Minibinder variants against ferrous iron transport protein A

The target was bacterial ferrous iron transport protein A.

Target sequence: MTLSMLPLGTHARVTHIEGGHGIQRNLNQLGIHVGDVVSLARRGAFRGPFLILAHGMQVALGRGIAAHMEVEPLQEHVNEGDLHD

Starting binder sequence: DNALPIGAHVTPDEKYLYILWQDGKRRTIRRYPLKRDPKTGFLSFILPRATEEQIDRAAEVLHRLGFNAIRIERIDDKGNHRVTLARAPLSDQ

Predicted structure:
């Protein structure tokens, strides 16, 4: 799924960043790498940027980047009593 | 202060950022010196004493200028933030 589809407050691992090496380099230099765990802190107003938390810092990403940043949601917290596997 | 950013402009020499702030019907322009990181070429400035709403609105107006990725770092307990601006991709307008 893409970052733009991630529910607020959900932690996810960045699996892929589309849009060429320029976008990827800029994100890496801002502290965002493939394999990192991020969360969506706030969704911007209509057409506004998405605000994510990465490594305890806030990063505002444009809608184009958020639509091309692929993430895999981490499994939500599970109570061992609930799972019993 | 309750003012919110409603617009922004970077000077052609990239030395200053101007943000237009609005509080009710009153509008004021505030100027922020920009620093360039020699390693990345990214521009940065200090946003003093900013609330979460002010930060969100600043990110919106800066995004409209073409800064597609913006890092916001709290630098003290007084609400001062360092804001780092990247255009990604620079060739894609």
């Amino acid at each position: 799924m893409t970052l733009s589809m991630l529910p607020l407050g959900t932690h996810a691992r960045v699996t892929h960043i589309e849009g060429g090496h320029g976008i990827q380099r800029n994100l890496n230099q801002l502290g965002i790498h493939v394999g990192d765990v991020v969360s969506l802190a706030r969704r911007g107003a209509f057409r506004g940027p998405f605000l994510i938390l990465a490594h305890g810092m806030q990063v505002a990403l444009g809608r184009g980047i958020a639509a091309h940043m692929e993430v895999e949601p981490l499994q939500e917290h599970v109570n061992e009593g609930d799972l019993h596997d | 202060d309750n003012a919110l950013p409603i617009g922004a402009h970077v000077t052609p020499d990239e030395k200053y950022l101007y943000i237009l702030w609005q509080d009710g019907k009153r509008r004021t322009i505030r100027r922020y010196p920009l620093k360039r990181d020699p390693k990345t070429g990214f521009l940065s400035f200090i946003l003093p004493r900013a609330t979460e709403e002010q930060i969100d609105r600043a990110a919106e107006v800066l995004h409209r200028l073409g800064f597609n990725a913006i890092r916001i770092e709290r630098i003290d307990d007084k609400g001062n933030h360092r804001v780092t601006l990247a255009r990604a991709p620079l060739s894609d307008q």

Every structure and binding outcome described here was predicted by computation, and none was measured.

The first mutant, E60A, shortened a glutamate on the binder's helix that rested against target P49. Binding after E60A was predicted to be about the same. The alanine only grazed P49, which suggests that the glutamate's contact there had been worth little. The starting design remained the template, the best design so far and the basis for the next mutant.

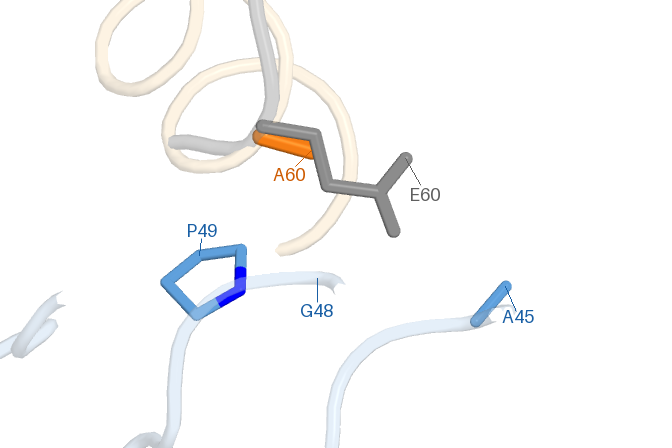
Close-up of E60A, with the old side chain in gray, the new one in orange, and target A45, G48 and P49 in blue. Dashes in these pictures mark polar contacts in a single prediction; the text follows the consensus of the predictions, so the two can differ.

I70Y altered the binder strand that paired with a target strand, at a residue whose backbone hydrogen-bonded to that of target A60. The predicted interface was far worse than the template's. No reliable binding arrangement emerged, so there were no new contacts to inspect. The larger ring may have kept the two strands from settling together.

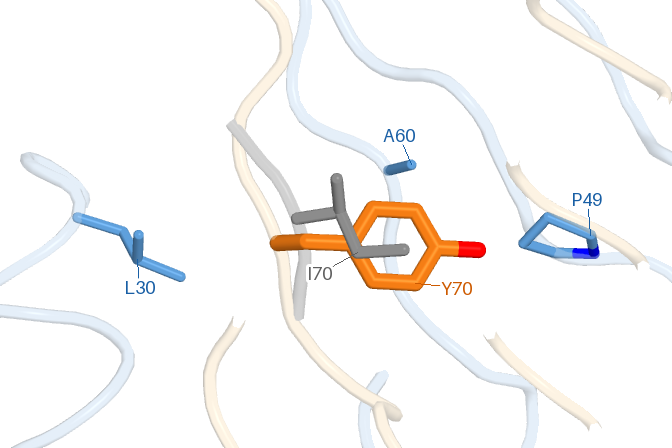
Close-up of I70Y with target L30, P49 and A60.

F42E+R71Y changed two strand residues. Binder F42 lay against N26, Q29 and L30 on a target helix, while binder R71 hydrogen-bonded to the backbone of target L30 and leaned on L30, M57 and V59. With both replacements applied, binding was expected to fall sharply. The complex could not be modelled with confidence. A charge beside L30 and the loss of the arginine's hydrogen bond were both plausible causes, but their effects could not be separated.

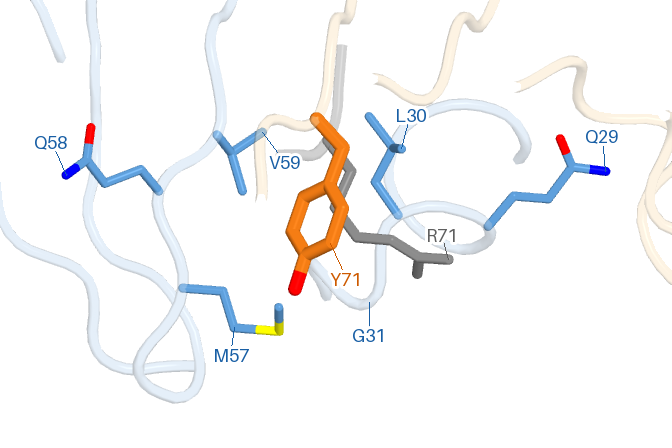
Close-up of R71Y with target Q29, L30, G31, M57, Q58 and V59.

F42H+R71F put different side chains at the same two positions around target L30. Binding after this pair was predicted to be weaker. Binder H42 hydrogen-bonded to target N26 and still touched L30, but no longer covered Q29. Binder F71 lay against target L30, I32, M57 and V59, although its ring could not donate the arginine's hydrogen bond. Either loss might have outweighed the added hydrophobic contact.

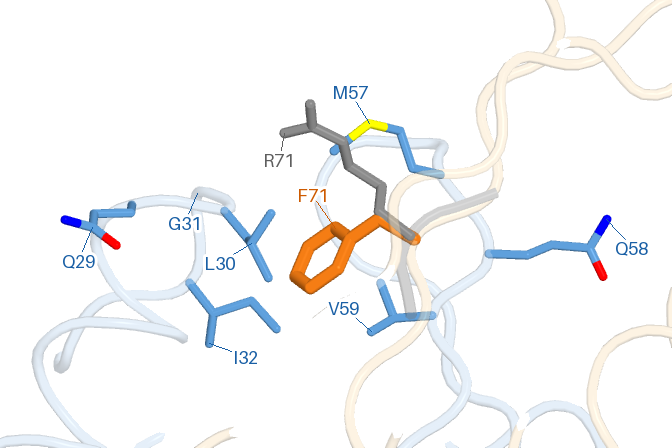
Close-up of R71F with target residues including L30, I32, M57 and V59.

E52V replaced a helix glutamate that lay against target R42 and formed a salt bridge with it. The modelled interface was about as good as the template's. Valine kept the contact without the charge pairing, so this salt bridge probably contributed little, as is common where water competes for charged groups.

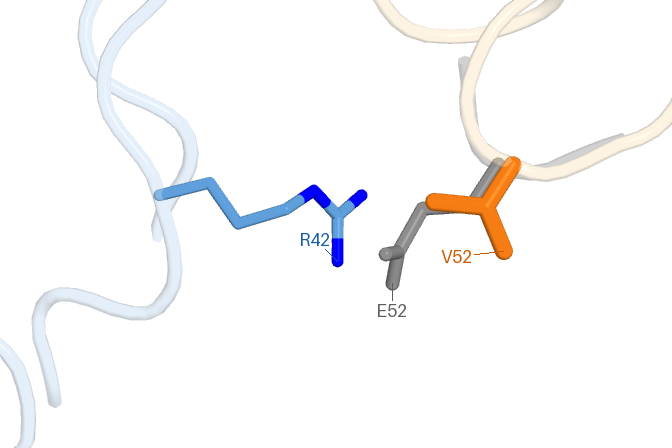
Close-up of E52V with target R42.

A86I enlarged a strand alanine that sat against target N26. With A86I in place, binding was expected to go down. The isoleucine reached target L30 as well as N26, and binder L90 and D92 picked up contacts elsewhere. However, binder F42 lost touch with target L30, and the backbone of binder R87 lost its hydrogen bond to target N26. The branched side chain may have competed with F42 for the same patch of helix.

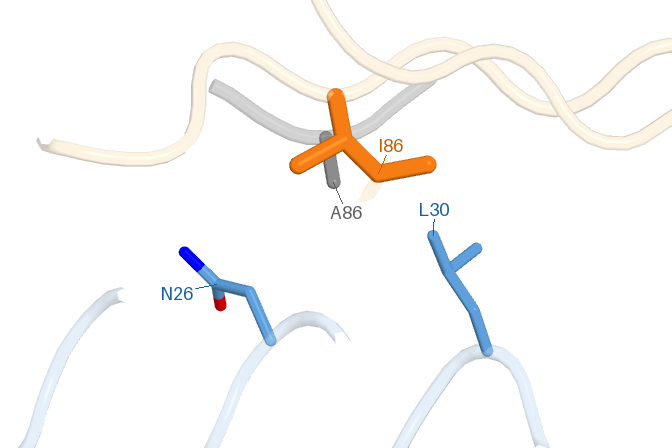
Close-up of A86I with target N26 and L30.

D56N swapped an acid for its neutral amide on the binder's helix, where the aspartate touched target R42 and formed a salt bridge with it. Binding after D56N was predicted to be much stronger, and this mutant became the template. The asparagine still rested on R42, binder E52 let go of that arginine, and binder L90 met target G64, while the hydrogen bond from binder R87 to target N26 disappeared. These contacts did not readily explain so large a gain, though removing the charge may have let the binder seat itself differently.

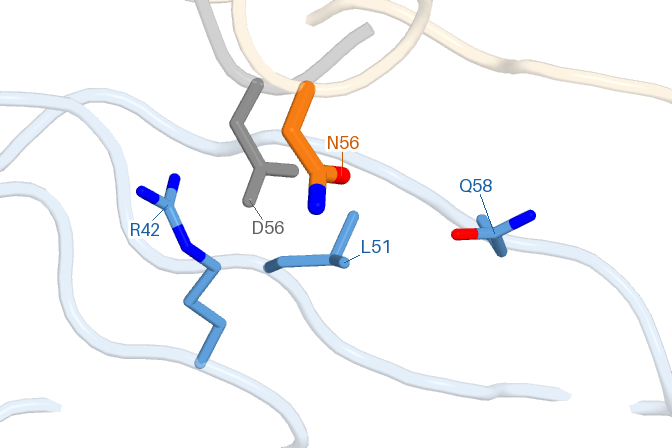
Close-up of D56N with target R42, L51 and Q58.

E52Q+P89H changed the helix glutamate, now without a steady partner, and a loop proline that in this template touched target G22. The predicted interface was better than the template's, and both replacements were carried forward. Binder Q52 hydrogen-bonded to target Q58, whereas H89 only brushed target I23 and N26. Binder E73 also met target M57, and binder R71 left target V59. The new hydrogen bond was a plausible source of the gain, but neither replacement was tested alone.

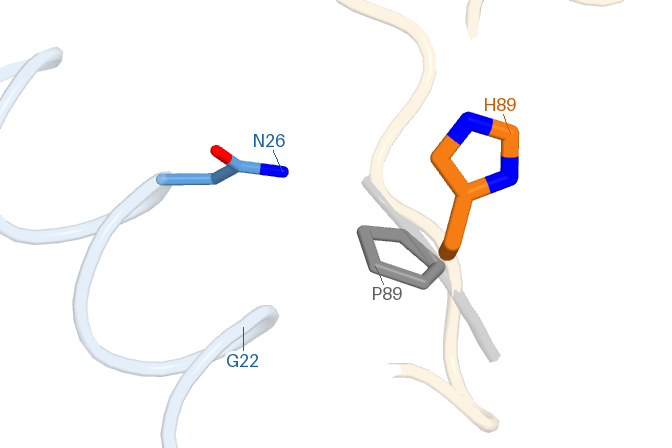
Close-up of P89H with target G22 and N26.

K39L replaced a loop lysine that scarcely reached target Q29. With this replacement, binding was expected to stay flat. Leucine made equally marginal contact, probably because the position was too peripheral for a hydrophobic side chain to bury much surface. The template was unchanged.

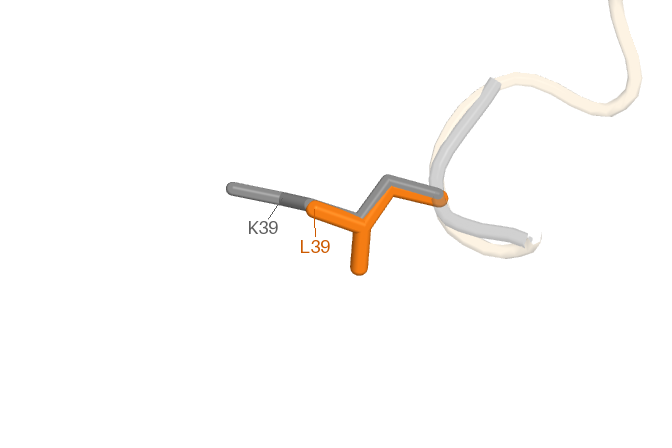
Close-up of K39L on the binder.

F42Y+A59L added a hydroxyl to the ring lying on target N26, Q29 and L30, and enlarged a helix alanine that grazed target P49 and A60. Binding after the pair was predicted to be about the same, and neither was kept. Binder Y42 preserved the ring's contacts and added hydrogen bonds to target N26 and Q29, while L59 settled against target A60. The new hydrogen bonds may simply have replaced bonds to water, or the two replacements may have offset each other.

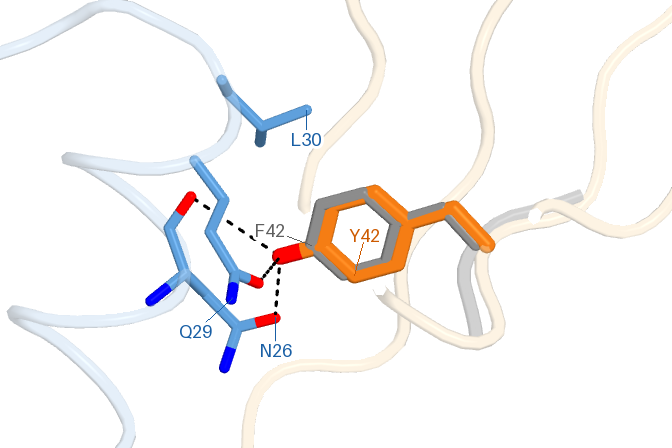
Close-up of F42Y with target N26, Q29 and L30.

I72H changed a residue on the pairing strand whose backbone hydrogen-bonded to that of target Q58. The computed interface was worse than the template's. The backbone bond survived and binder R71 regained target V59, so the contacts did not account for the decline. One possibility is that the β-branched isoleucine supported the strand better than histidine did.

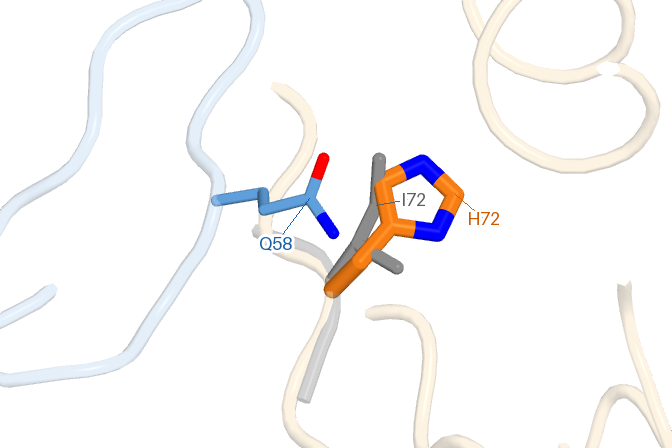
Close-up of I72H with target Q58.

E60D+A88I shortened a helix glutamate, by now in a salt bridge with target R42, and enlarged a loop alanine that touched target N26. With both applied, binding was expected to go up, and this mutant became the template. Binder D60 kept the salt bridge, and I88 reached across target I23, N26, L27 and I65. Binder R71 regained target V59, while binder E73 left target M57. Filling a largely hydrophobic patch between the target's helices seemed the likelier benefit, although A88I was not tested apart from E60D.

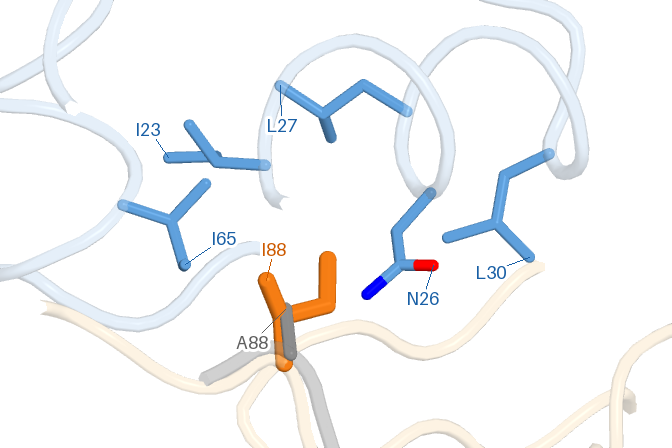
Close-up of A88I with target I23, N26, L27, L30 and I65.

A59V returned to the helix alanine at the edge of target P49 and A60. Binding after A59V was predicted to be essentially unchanged, so the alanine stayed. Valine made firmer contact with A60, as leucine had, and binder E73 touched target M57 again. Extra bulk here apparently fitted without adding much.

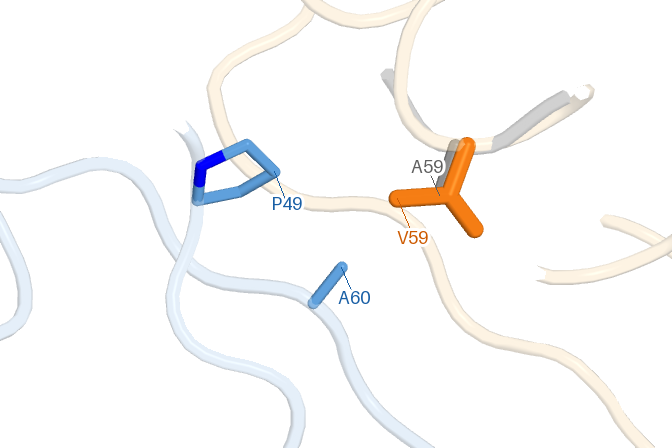
Close-up of A59V with target P49 and A60.

I70Y was then tried on the current template, where the isoleucine's backbone still paired with target A60. The modelled interface was far worse than the template's. This time the tyrosine could be placed, keeping the backbone bond and lying against A60, but neighbouring binder R71 lost its hydrogen bond to target L30 and its contact with V59. Together with the earlier result, this suggested that the ring was too bulky for the junction between the strands.

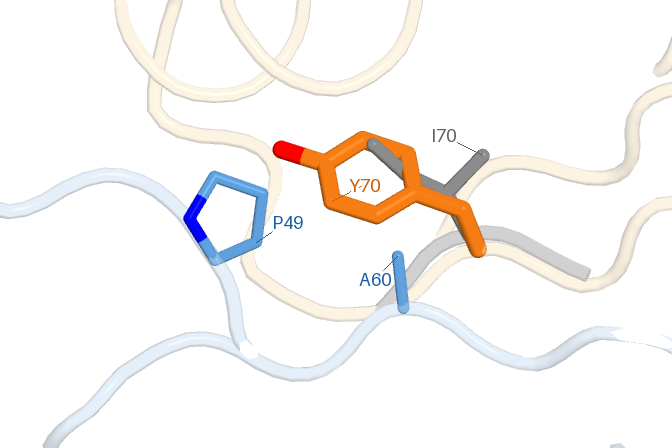
Close-up of I70Y with target P49 and A60.

H89R replaced the loop histidine, which made only glancing contact with target N26. With arginine there, binding was expected to hold level, and the template stood. The new side chain merely skimmed target I23, so the position seemed to lie outside the main interface.

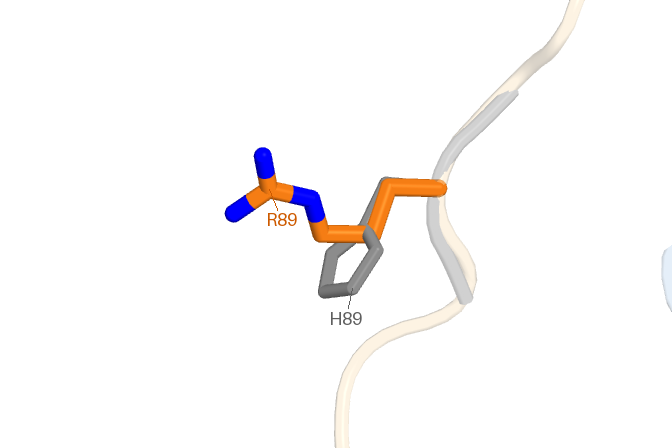
Close-up of H89R on the binder.

Q54N shortened a helix glutamine that had no lasting contact with the target. Binding after Q54N was predicted to be about the same, and it was not retained. Asparagine found no partner either, which probably explained the lack of effect.

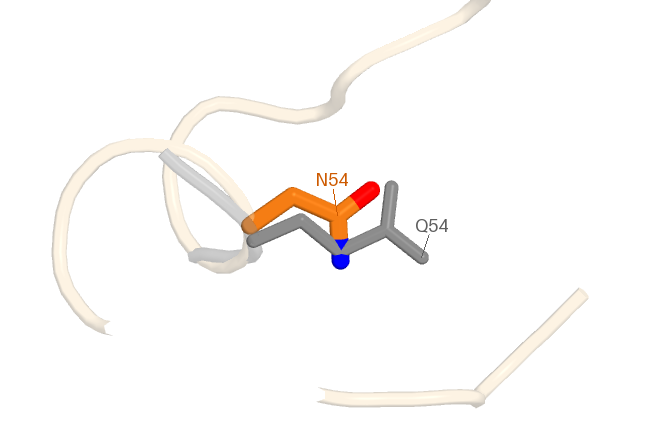
Close-up of Q54N on the binder.

Q52K+A59M altered two helix residues, the glutamine hydrogen-bonded to target Q58 and the alanine bordering target P49 and A60. The predicted interface was poorer than the template's. Binder M59 reached target L51 and A60, but K52 had no steady partner and binder I72 no longer packed against target Q58. A looser hold on Q58 could have caused the decline, as could crowding by the long methionine or a positive charge near target R42.

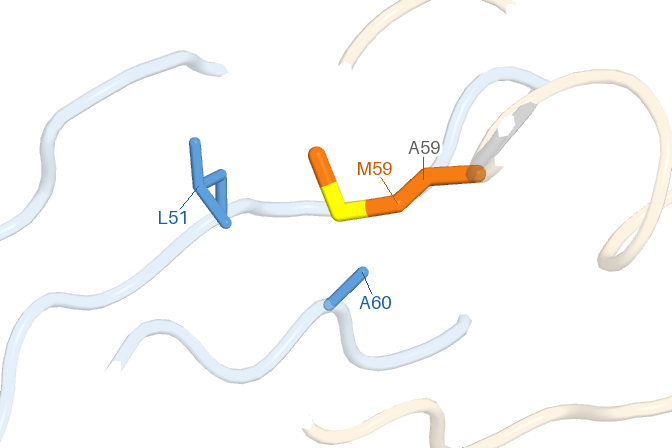
Close-up of A59M with target L51 and A60.

T40K+H89T changed two loop residues, a threonine resting on target Q29 and the histidine that brushed target N26. With both applied, binding was expected to stay flat, and neither was kept. Binder K40 lay against Q29 and hydrogen-bonded to its backbone, while T89 made no lasting contact. Binder R71 lost its own bond to the Q29 backbone, so one donor may simply have displaced another.

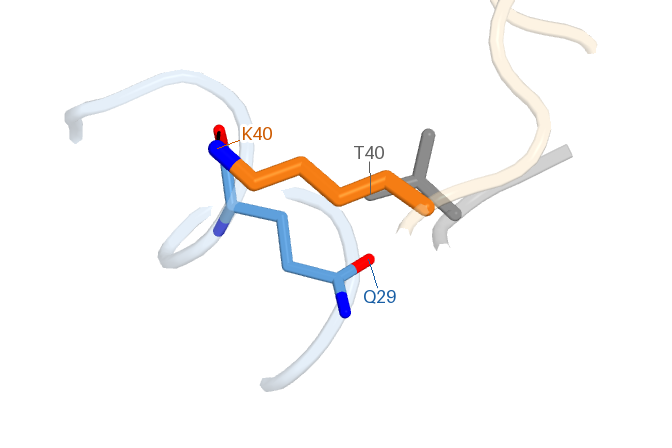
Close-up of T40K with target Q29.

The best design overall carried E52Q+D56N+E60D+A88I+P89H. It was predicted to bind far better than the starting design, and its interface was modelled with confidence.

Final binder sequence: DNALPIGAHVTPDEKYLYILWQDGKRRTIRRYPLKRDPKTGFLSFILPRATQEQINRAADVLHRLGFNAIRIERIDDKGNHRVTLARIHLSDQ

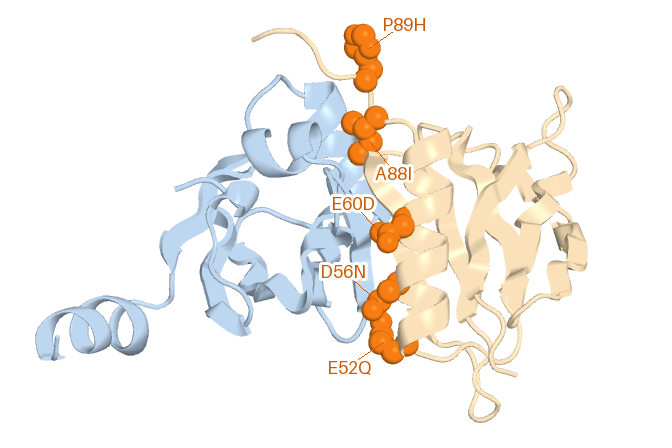
The whole final complex, with the target in pale blue, the binder in pale orange, and side chains that differ from the start as orange spheres.

The predictions favored a binder strand paired with the target's, with the backbones of binder N68, I70 and I72 bonded to target G62, A60 and Q58. Isoleucine was preferred at 70 and 72, and arginine suited 71, where it bonded to the backbone of target Q29 and L30 while lying across M57 and V59. Against the target's helices, the favored arrangement had phenylalanine, or possibly tyrosine, at binder position 42, a small residue at 86, and hydrophobic side chains at 88 and 90 to cover target I23, L27 and I65.

On the binder's helix, the clearest predicted preference was for neutral asparagine over aspartate at 56, beside target R42. The best design combined this with an acid at 60 to pair with that arginine and a glutamine at 52 to reach target Q58. Binder positions 39, 40, 54 and 89 appeared tolerant, and moderate bulk at 59 added little. The predictions argued most strongly against tyrosine at 70 and F42E+R71Y, and also against histidine at 72, isoleucine at 86, F42H+R71F and Q52K+A59M.